How do you get a protein to hold on to a surface that is part oily and part polar? Our target is a NIPSNAP domain-containing protein from Gammaproteobacteria, and its site mixes aromatic and aliphatic side chains with glutamines and arginines. Covering a hydrophobic group releases water, while burying a polar one carries a cost unless it finds a partner.

Here is the target: MKIVELREYRIKPGKTAEWLSWMREELLPYQRSKGMIIIDTYVRQNEDGSDSFIWLREFASESVRQQVYANTYDQWWVTNIRPRVFTLIEEDSISVKLLQPVEL

And here is our starting binder, a nanobody: QWQLVESGGGLVQAGGSLRLSCTASGFTFSKYLMGWYRQTAGNEREWVAFIAGDGDSNYADSVKGRFTISRDNAKNTVYLQMNSLKPEDTAVYYCAAIDTSNPPSLGVLFYWGQGTPVTVSS

The predicted pose of the binder on its target:
Amino acid sequence: MKIVELREYRIKPGKTAEWLSWMREELLPYQRSKGMIIIDTYVRQNEDGSDSFIWLREFASESVRQQVYANTYDQWWVTNIRPRVFTLIEEDSISVKLLQPVEL
Amino acid sequence: QWQLVESGGGLVQAGGSLRLSCTASGFTFSKYLMGWYRQTAGNEREWVAFIAGDGDSNYADSVKGRFTISRDNAKNTVYLQMNSLKPEDTAVYYCAAIDTSNPPSLGVLFYWGQGTPVTVSS
Repeated sequence: MKIVELREYRIKPGKTAEWLSWMREELLPYQRSKGMIIIDTYVRQNEDGSDSFIWLREFASESVRQQVYANTYDQWWVTNIRPRVFTLIEEDSISVKLLQPVEL
Repeated sequence: QWQLVESGGGLVQAGGSLRLSCTASGFTFSKYLMGWYRQTAGNEREWVAFIAGDGDSNYADSVKGRFTISRDNAKNTVYLQMNSLKPEDTAVYYCAAIDTSNPPSLGVLFYWGQGTPVTVSS
């Protein structure tokens, strides 16, 4: 059963341009190369002046999601990528909701 | 306490078969993605196969059609049946349990066995 993953991250003050550039140039190409399907990406300007990054990812099933995660978020990622992510994103702000697509 | 124990490795001639086993203790086996990886000296671990709790499986291209992964959730055991072995399959084979249940802050947890060596002679 197809799954859509809705993710939201608060971006640290002053880091939006750097985050979006890095996502476009490096992170999204890498994640796509590991089998990740990215539906769309968004920025929301919050009332307090901060920005949040919102994006949707798609998986053919929970099994496929687990396998793409294992291929993408391995030890290399945790060692070499994740530390920089948390210089740009508020770790405690990460929100994830799993959605079931519906045909209307 | 988490523990994964591999067995079944050894020396085999090219074209032969081996069956690896990996038994897990200290966690609820049925919810984890299980996998086999292999490693040759001086290289990073290479993914070989995955099997999800429901039995859905996937393979690296280099082993597709020759290797079969299976699991017995009641026995907390995952297997790798390796057929038509080639000298290029020579490596230390590692079992992995992969915790993807927490949609993580960009990381998954790997739990590794100690490895079981496989040598395929020409």

Numbering runs sequentially along each chain, without an antibody scheme. Every structure here is predicted, and every verdict on binding is computed from those structures rather than measured. We compare each mutant with the parent, the best design so far.

## Mutant 1: F50A

If I had to sum up the prediction for F50A, it'd be "far worse." In CDR2, F50 rests against the target's Q67, A70 and N71. With alanine, the binder can't be placed reliably, so I can only infer that a methyl group is too small to cover this stretch of helix. We keep the parent.

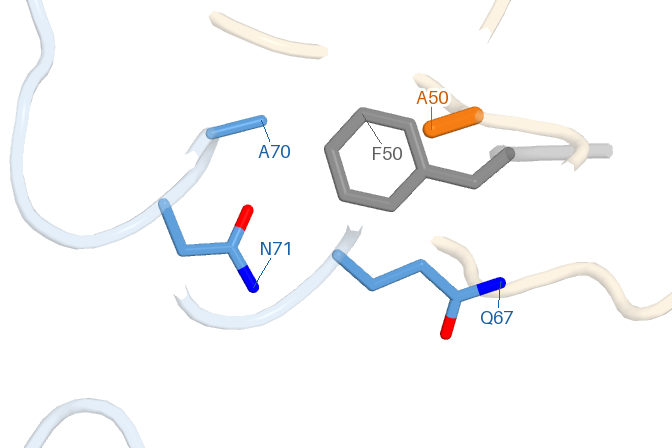
F50A is shown with the old side chain in gray, the new one in orange, and target residues Q67, A70 and N71 in blue. These views use one predicted model apiece and draw its polar contacts as dashes; only those that persist from model to model count as bonds in the text.

## Mutant 2: G53Y

With G53Y applied, predicted binding is reduced. This CDR2 glycine has no consistent contact with the target, and the mutant gives no trustworthy pose. Perhaps the loop needs glycine's flexibility or small size, but the contacts can't tell us. Glycine stays.

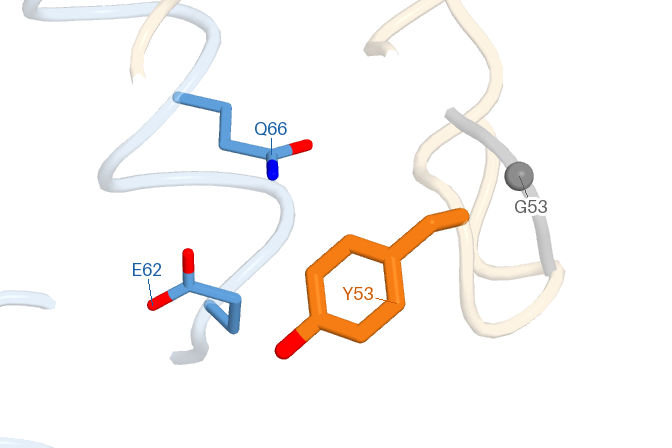
G53Y appears with target residues E62 and Q66.

## Mutant 3: N58P

N58P, applied to this binder, yields what is predicted to be a tighter one. Asparagine only grazes the target's Q67, whereas proline settles against it. That packing, perhaps with a stiffer CDR2 backbone, seems to outweigh a lost hydrogen bond between binder T100 and target Q66. This becomes the parent.

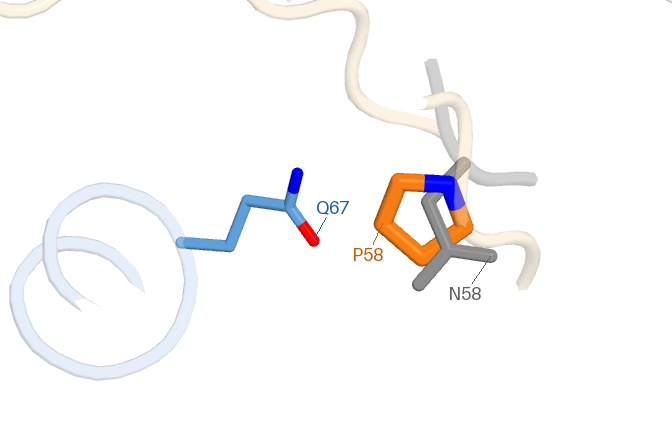
Here is N58P with target residue Q67.

## Mutant 4: D56L

The predicted affinity for D56L is compromised. In CDR2, D56 hydrogen-bonds to the target's S63 and Q67. Leucine lies against both, but bonds only through its backbone, to Q67. Over in CDR3, P103 and P104 lose their packing against target V96 and I94, respectively. Either change could contribute, and we keep the parent.

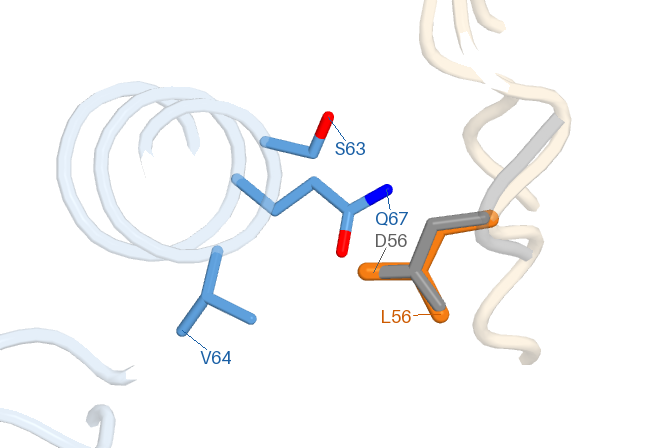
D56L is drawn with target residues S63, V64 and Q67.

## Mutant 5: P104K

Were the binder to take on P104K, the expected result would be better binding. This CDR3 proline touches the target's I94 and V96; lysine retains only I94. However, binder T100 gains a backbone hydrogen bond to target R65, so removing the ring may let the loop settle differently. We carry P104K forward.

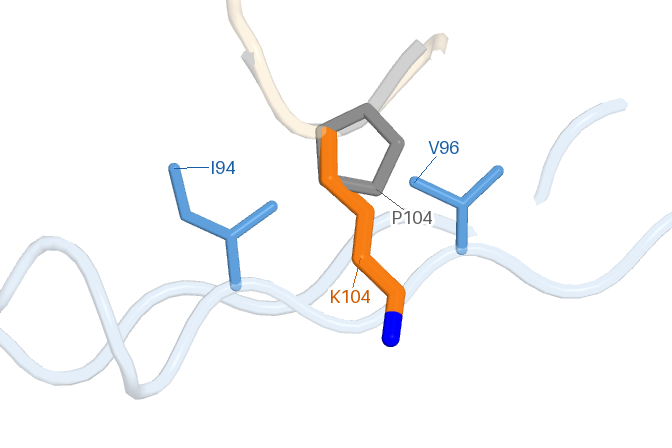
P104K appears with target residues I94 and V96.

## Mutant 6: T100I/K104P

My summary of the prediction for T100I/K104P is "much worse." In the parent, T100 hydrogen-bonds to target R65 through both backbone and side chain and touches Q66 and Y69, while binder K104 meets target I94. The mutant has no dependable pose. We have removed a hydroxyl and undone the previous gain together, so this comparison can't divide the blame. The parent stands.

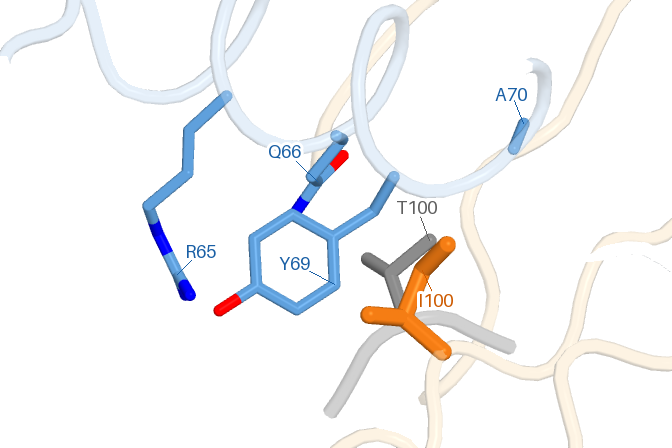
T100I is shown with target residues R65, Q66, Y69 and A70.

## Mutant 7: P103A/F110H

With P103A/F110H applied, modelled binding falls sharply. Alanine keeps proline's contact with target Y69, but loses V96 and the backbone hydrogen bond to R7. Histidine keeps phenylalanine's contact with target D74, touches A70 and bonds to its backbone. The binder's framework gains contacts through Y37 and W47, while its L33, A52 and D56 each lose one, suggesting an unhelpful shift in seating. We take neither mutation.

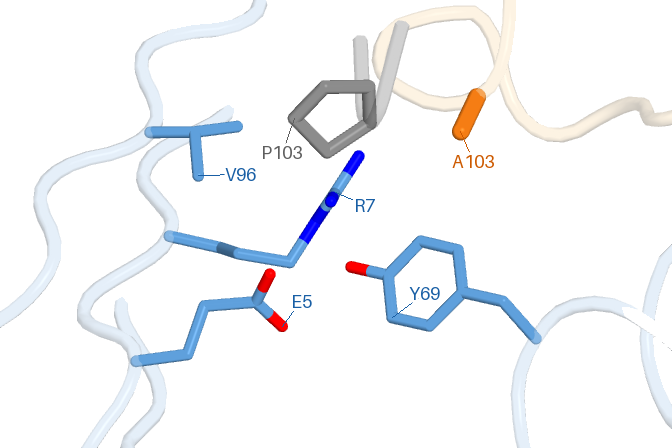
P103A appears with target residues E5, R7, Y69 and V96.

## Mutant 8: F50K

F50K yields a binder predicted to be roughly equivalent to the parent. Lysine still lies along the target's Q67 and A70 and adds a hydrogen bond to N71, although binder F110 loses touch with target D74. Recalling alanine, I infer that this position needs reach more than aromaticity. With no clear gain, F50 stays.

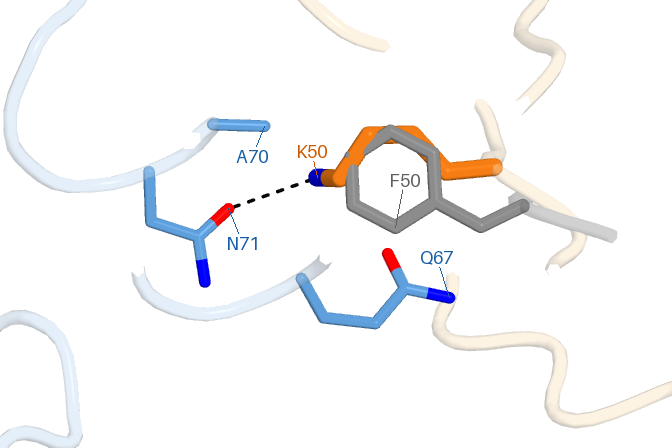
Here is F50K with target residues Q67, A70 and N71.

## Mutant 9: T100Y/F110W

Computed affinity for T100Y/F110W is severely compromised. Tyrosine bonds to target Q66, but gives up threonine's bonds to R65 and its contact with Y69. Tryptophan touches target A70 and D74 and bonds to the backbone of Y73, while binder V108 loses its own backbone bond there. Two larger side chains may be displacing CDR3. We keep neither.

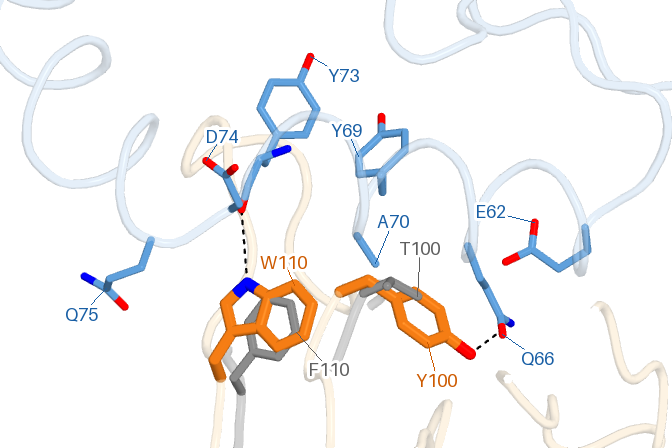
T100Y/F110W is drawn with target residues including Q66, Y69, A70, Y73 and D74.

## Mutant 10: P103V

Were the binder to take on P103V, we would expect an improvement in binding. Like proline, valine sits against the target's Y69 and V96 and makes a backbone hydrogen bond to R7. The unchanged contacts don't explain the gain, though a branched side chain might fill the space better. This is our new parent.

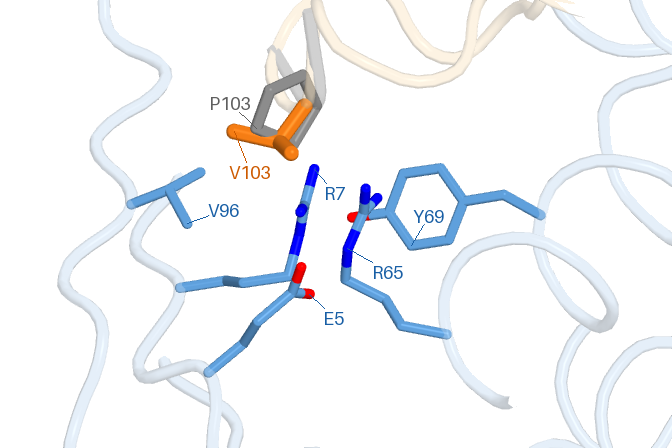
P103V appears with target residues including R7, Y69 and V96.

## Mutant 11: L106N/F110Y

In a word, the prediction for L106N/F110Y is "worse." In CDR3, L106 nestles among the target's R82, V85, F86 and I94. Asparagine trades that packing for contact with target Y73 and hydrogen bonds to R7, R57 and R82. Tyrosine swaps packing against target D74 for a bond to the A70 backbone, and binder V108 loses its backbone bond to target Y73. Lost hydrophobic burial is plausible, but neither mutation is isolated. The parent stays.

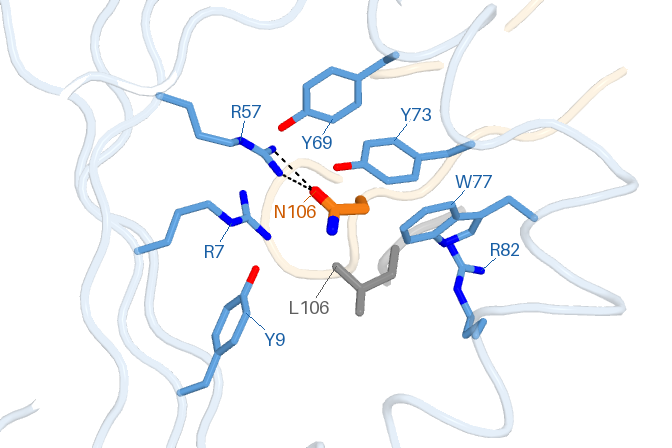
L106N is shown with target residues including R7, R57, Y73 and R82.

## Mutant 12: D56N/S105F

With D56N/S105F applied, predicted binding is about maintained. Asparagine touches target S63 without aspartate's hydrogen bond, which binder D54 now supplies. Phenylalanine keeps serine's backbone bond to target R82 and adds packing there. The effects may be small or may cancel, and we carry neither forward.

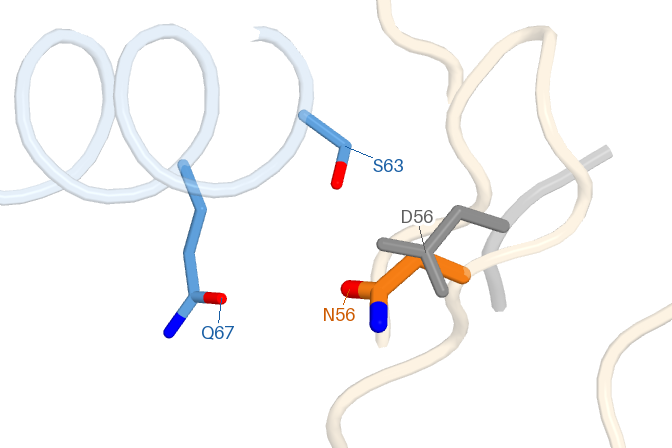
D56N appears with target residues S63 and Q67.

## Mutant 13: K31V/F110M

K31V/F110M gives a binder modelled as about equal to the parent. In CDR1, lysine and valine both merely brush target Q66. Methionine loses F110's contact with target D74 and finds no steady replacement, while binder F50 and L106 gain contacts with target N71 and Y73, respectively. The D74 contact looks dispensable, but the parent remains.

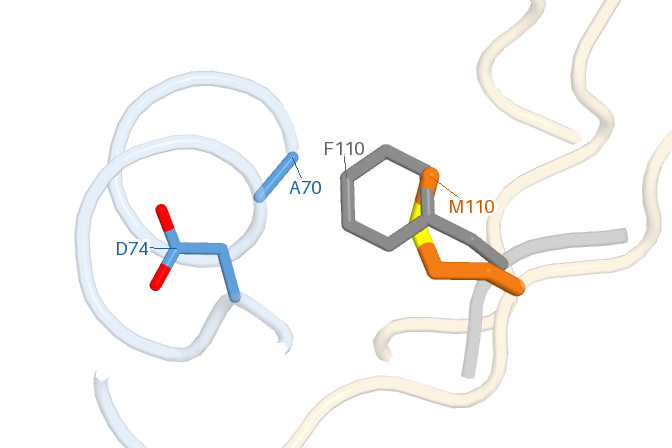
F110M is drawn with target residues A70 and D74.

## Mutant 14: V108T

Predicted affinity for V108T is essentially unaltered. Threonine has much the same shape as valine, and preserves the contact with target Y69 and the backbone-to-backbone bond with Y73. It exchanges packing against A70 and Y73 for another hydrogen bond to the Y73 backbone. That looks like an even trade, and we keep valine.

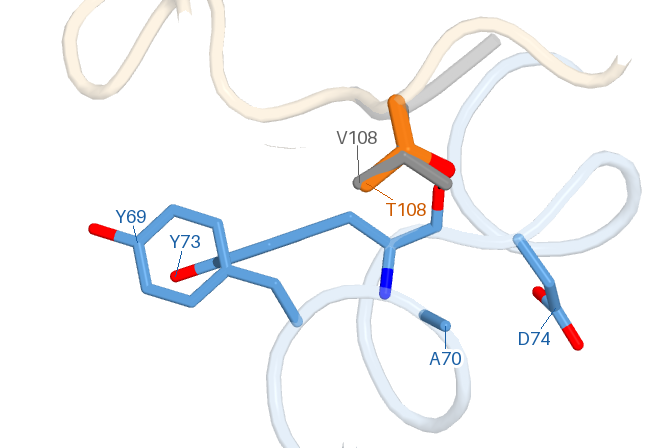
Here is V108T with target residues Y69, A70, Y73 and D74.

## Mutant 15: L33S

Were the binder to take on L33S, the predicted result would be a large loss of binding. This CDR1 leucine leans on target Q66, and serine hydrogen-bonds to it instead. Despite some new contacts elsewhere, binder T100 loses both bonds to target R65 and its packing against Y69. I suspect leucine helps hold CDR3 in position. It stays.

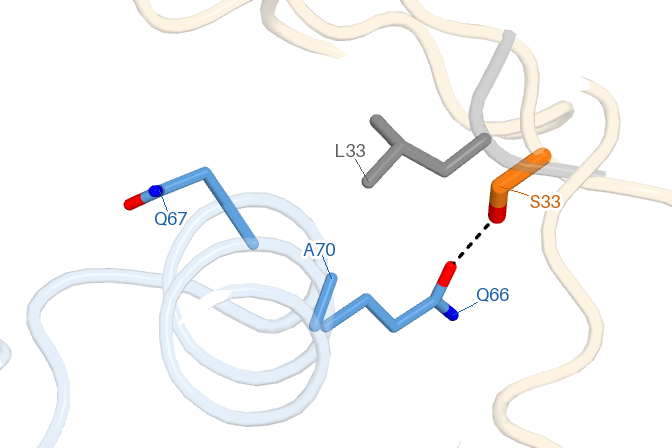
L33S appears with target residues Q66, Q67 and A70.

## Mutant 16: D56L/G107D

If I had to sum up the prediction for D56L/G107D in a word, it'd be "better." Leucine trades a hydrogen bond to target S63 for packing against S63 and Q67 and a backbone bond to Q67, while binder D54 takes over bonding to S63. Where G107 only skimmed the target, aspartate forms a salt bridge with R82. Binder V108 and F110 give up some contacts.

Since D56L alone hurt an earlier parent, the salt bridge is an attractive explanation. But the background has changed, and we haven't seen G107D alone. Both mutations go forward.

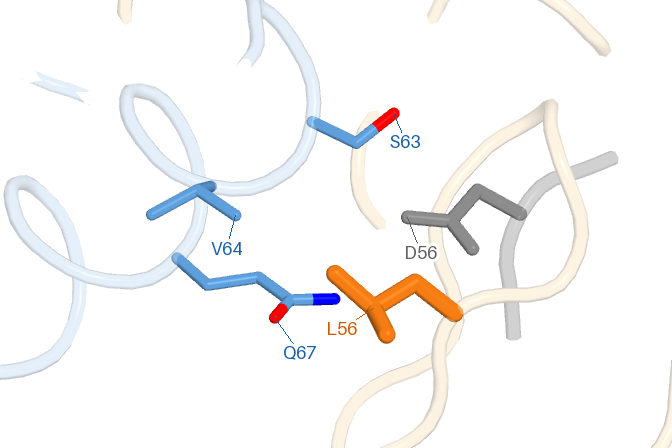
D56L is shown with target residues S63, V64 and Q67.

## Mutant 17: A52S/T100I

With A52S/T100I applied, computed binding is greatly reduced. Serine preserves alanine's contact with target S63 and adds a hydrogen bond to Q67. Isoleucine touches target R65, Q66 and Y69, but makes neither of threonine's bonds to R65, and binder D107 stops packing against target R82. I suspect the missing bonds, though this pair alone can't establish that. We keep the parent.

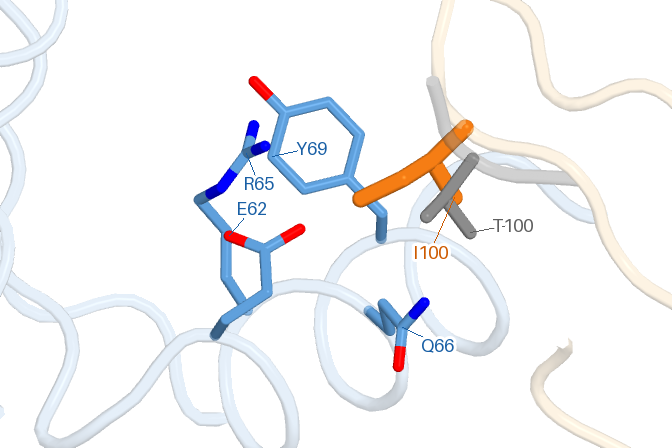
T100I appears with target residues E62, R65, Q66 and Y69.

## Mutant 18: L106D

L106D, applied to this binder, yields a far looser one in the prediction. Aspartate forms salt bridges with the target's R7 and R57 and a hydrogen bond to Y73. But it abandons leucine's packing against R82, V85, F86 and I94, along with the backbone bond to W77. As with asparagine, new polar partners apparently can't repay the lost hydrophobic contact. Leucine stays.

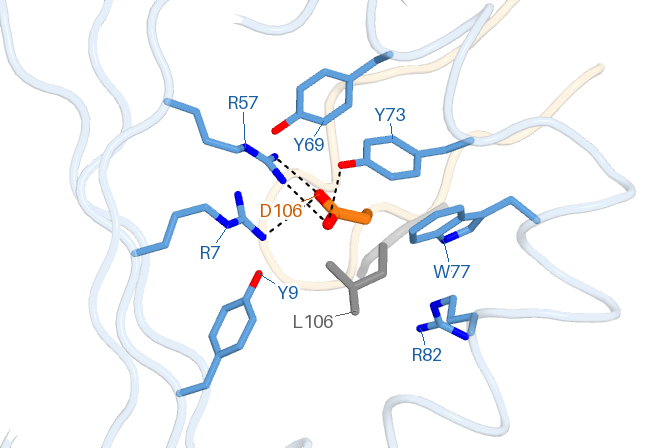
L106D is drawn with target residues including R7, R57, Y73, W77 and R82.

## Mutant 19: T100I

Predicted affinity for T100I is badly compromised. Again isoleucine lies against target R65, Q66 and Y69 without either hydrogen bond to R65, and binder D107 loses both its packing and its salt bridge with target R82. So this mutation is sufficient for a large loss. Both side chains are beta-branched, which points to threonine's hydroxyl, or its smaller size, as what anchors the loop. The parent stands.

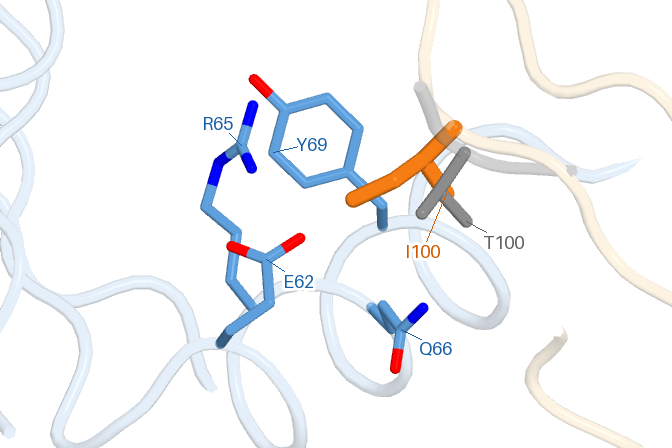
Here is T100I with target residues E62, R65, Q66 and Y69.

## What this target wants

The best design is mutant 16, which carries D56L/N58P/P103V/P104K/G107D relative to the start. It is predicted to bind far better than the starting nanobody, with a confidently modelled interface.

Its sequence is: QWQLVESGGGLVQAGGSLRLSCTASGFTFSKYLMGWYRQTAGNEREWVAFIAGDGLSPYADSVKGRFTISRDNAKNTVYLQMNSLKPEDTAVYYCAAIDTSNVKSLDVLFYWGQGTPVTVSS

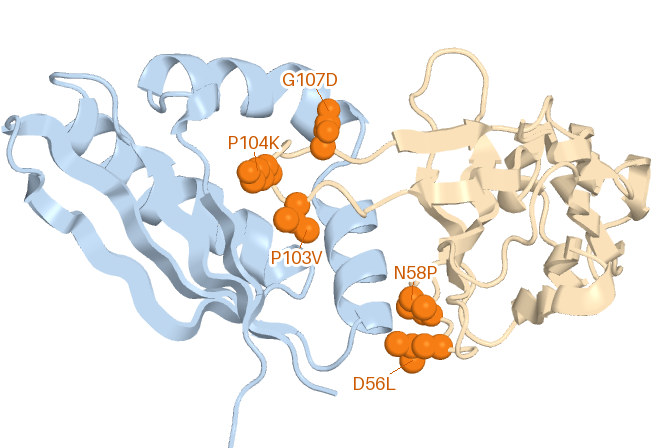
The final complex shows the target in pale blue and the binder in pale orange, with side chains that differ from the start as orange spheres.

Along the target helix from S63 to N71, the predictions favor substantial packing from the binder: leucine at 33, proline at 58, and a long side chain at 50, either phenylalanine or lysine. Beside these, they favor a small polar anchor, T100, bonded to target R65.

Further along CDR3, they favor valine at 103 against target Y69 and V96, lysine over proline at 104, and leucine at 106 on the hydrophobic patch of target V85, F86 and I94. Aspartate at 107, paired with target R82, is favored together with leucine at 56. Position 108 accepts valine or threonine.

They disfavor shrinking binder positions 33 or 50 to very small residues, putting tyrosine at 53, replacing T100 with something bulkier, and making 106 polar. Above all, they warn against buying a new hydrogen bond or salt bridge at the expense of the packing at 33 and 106.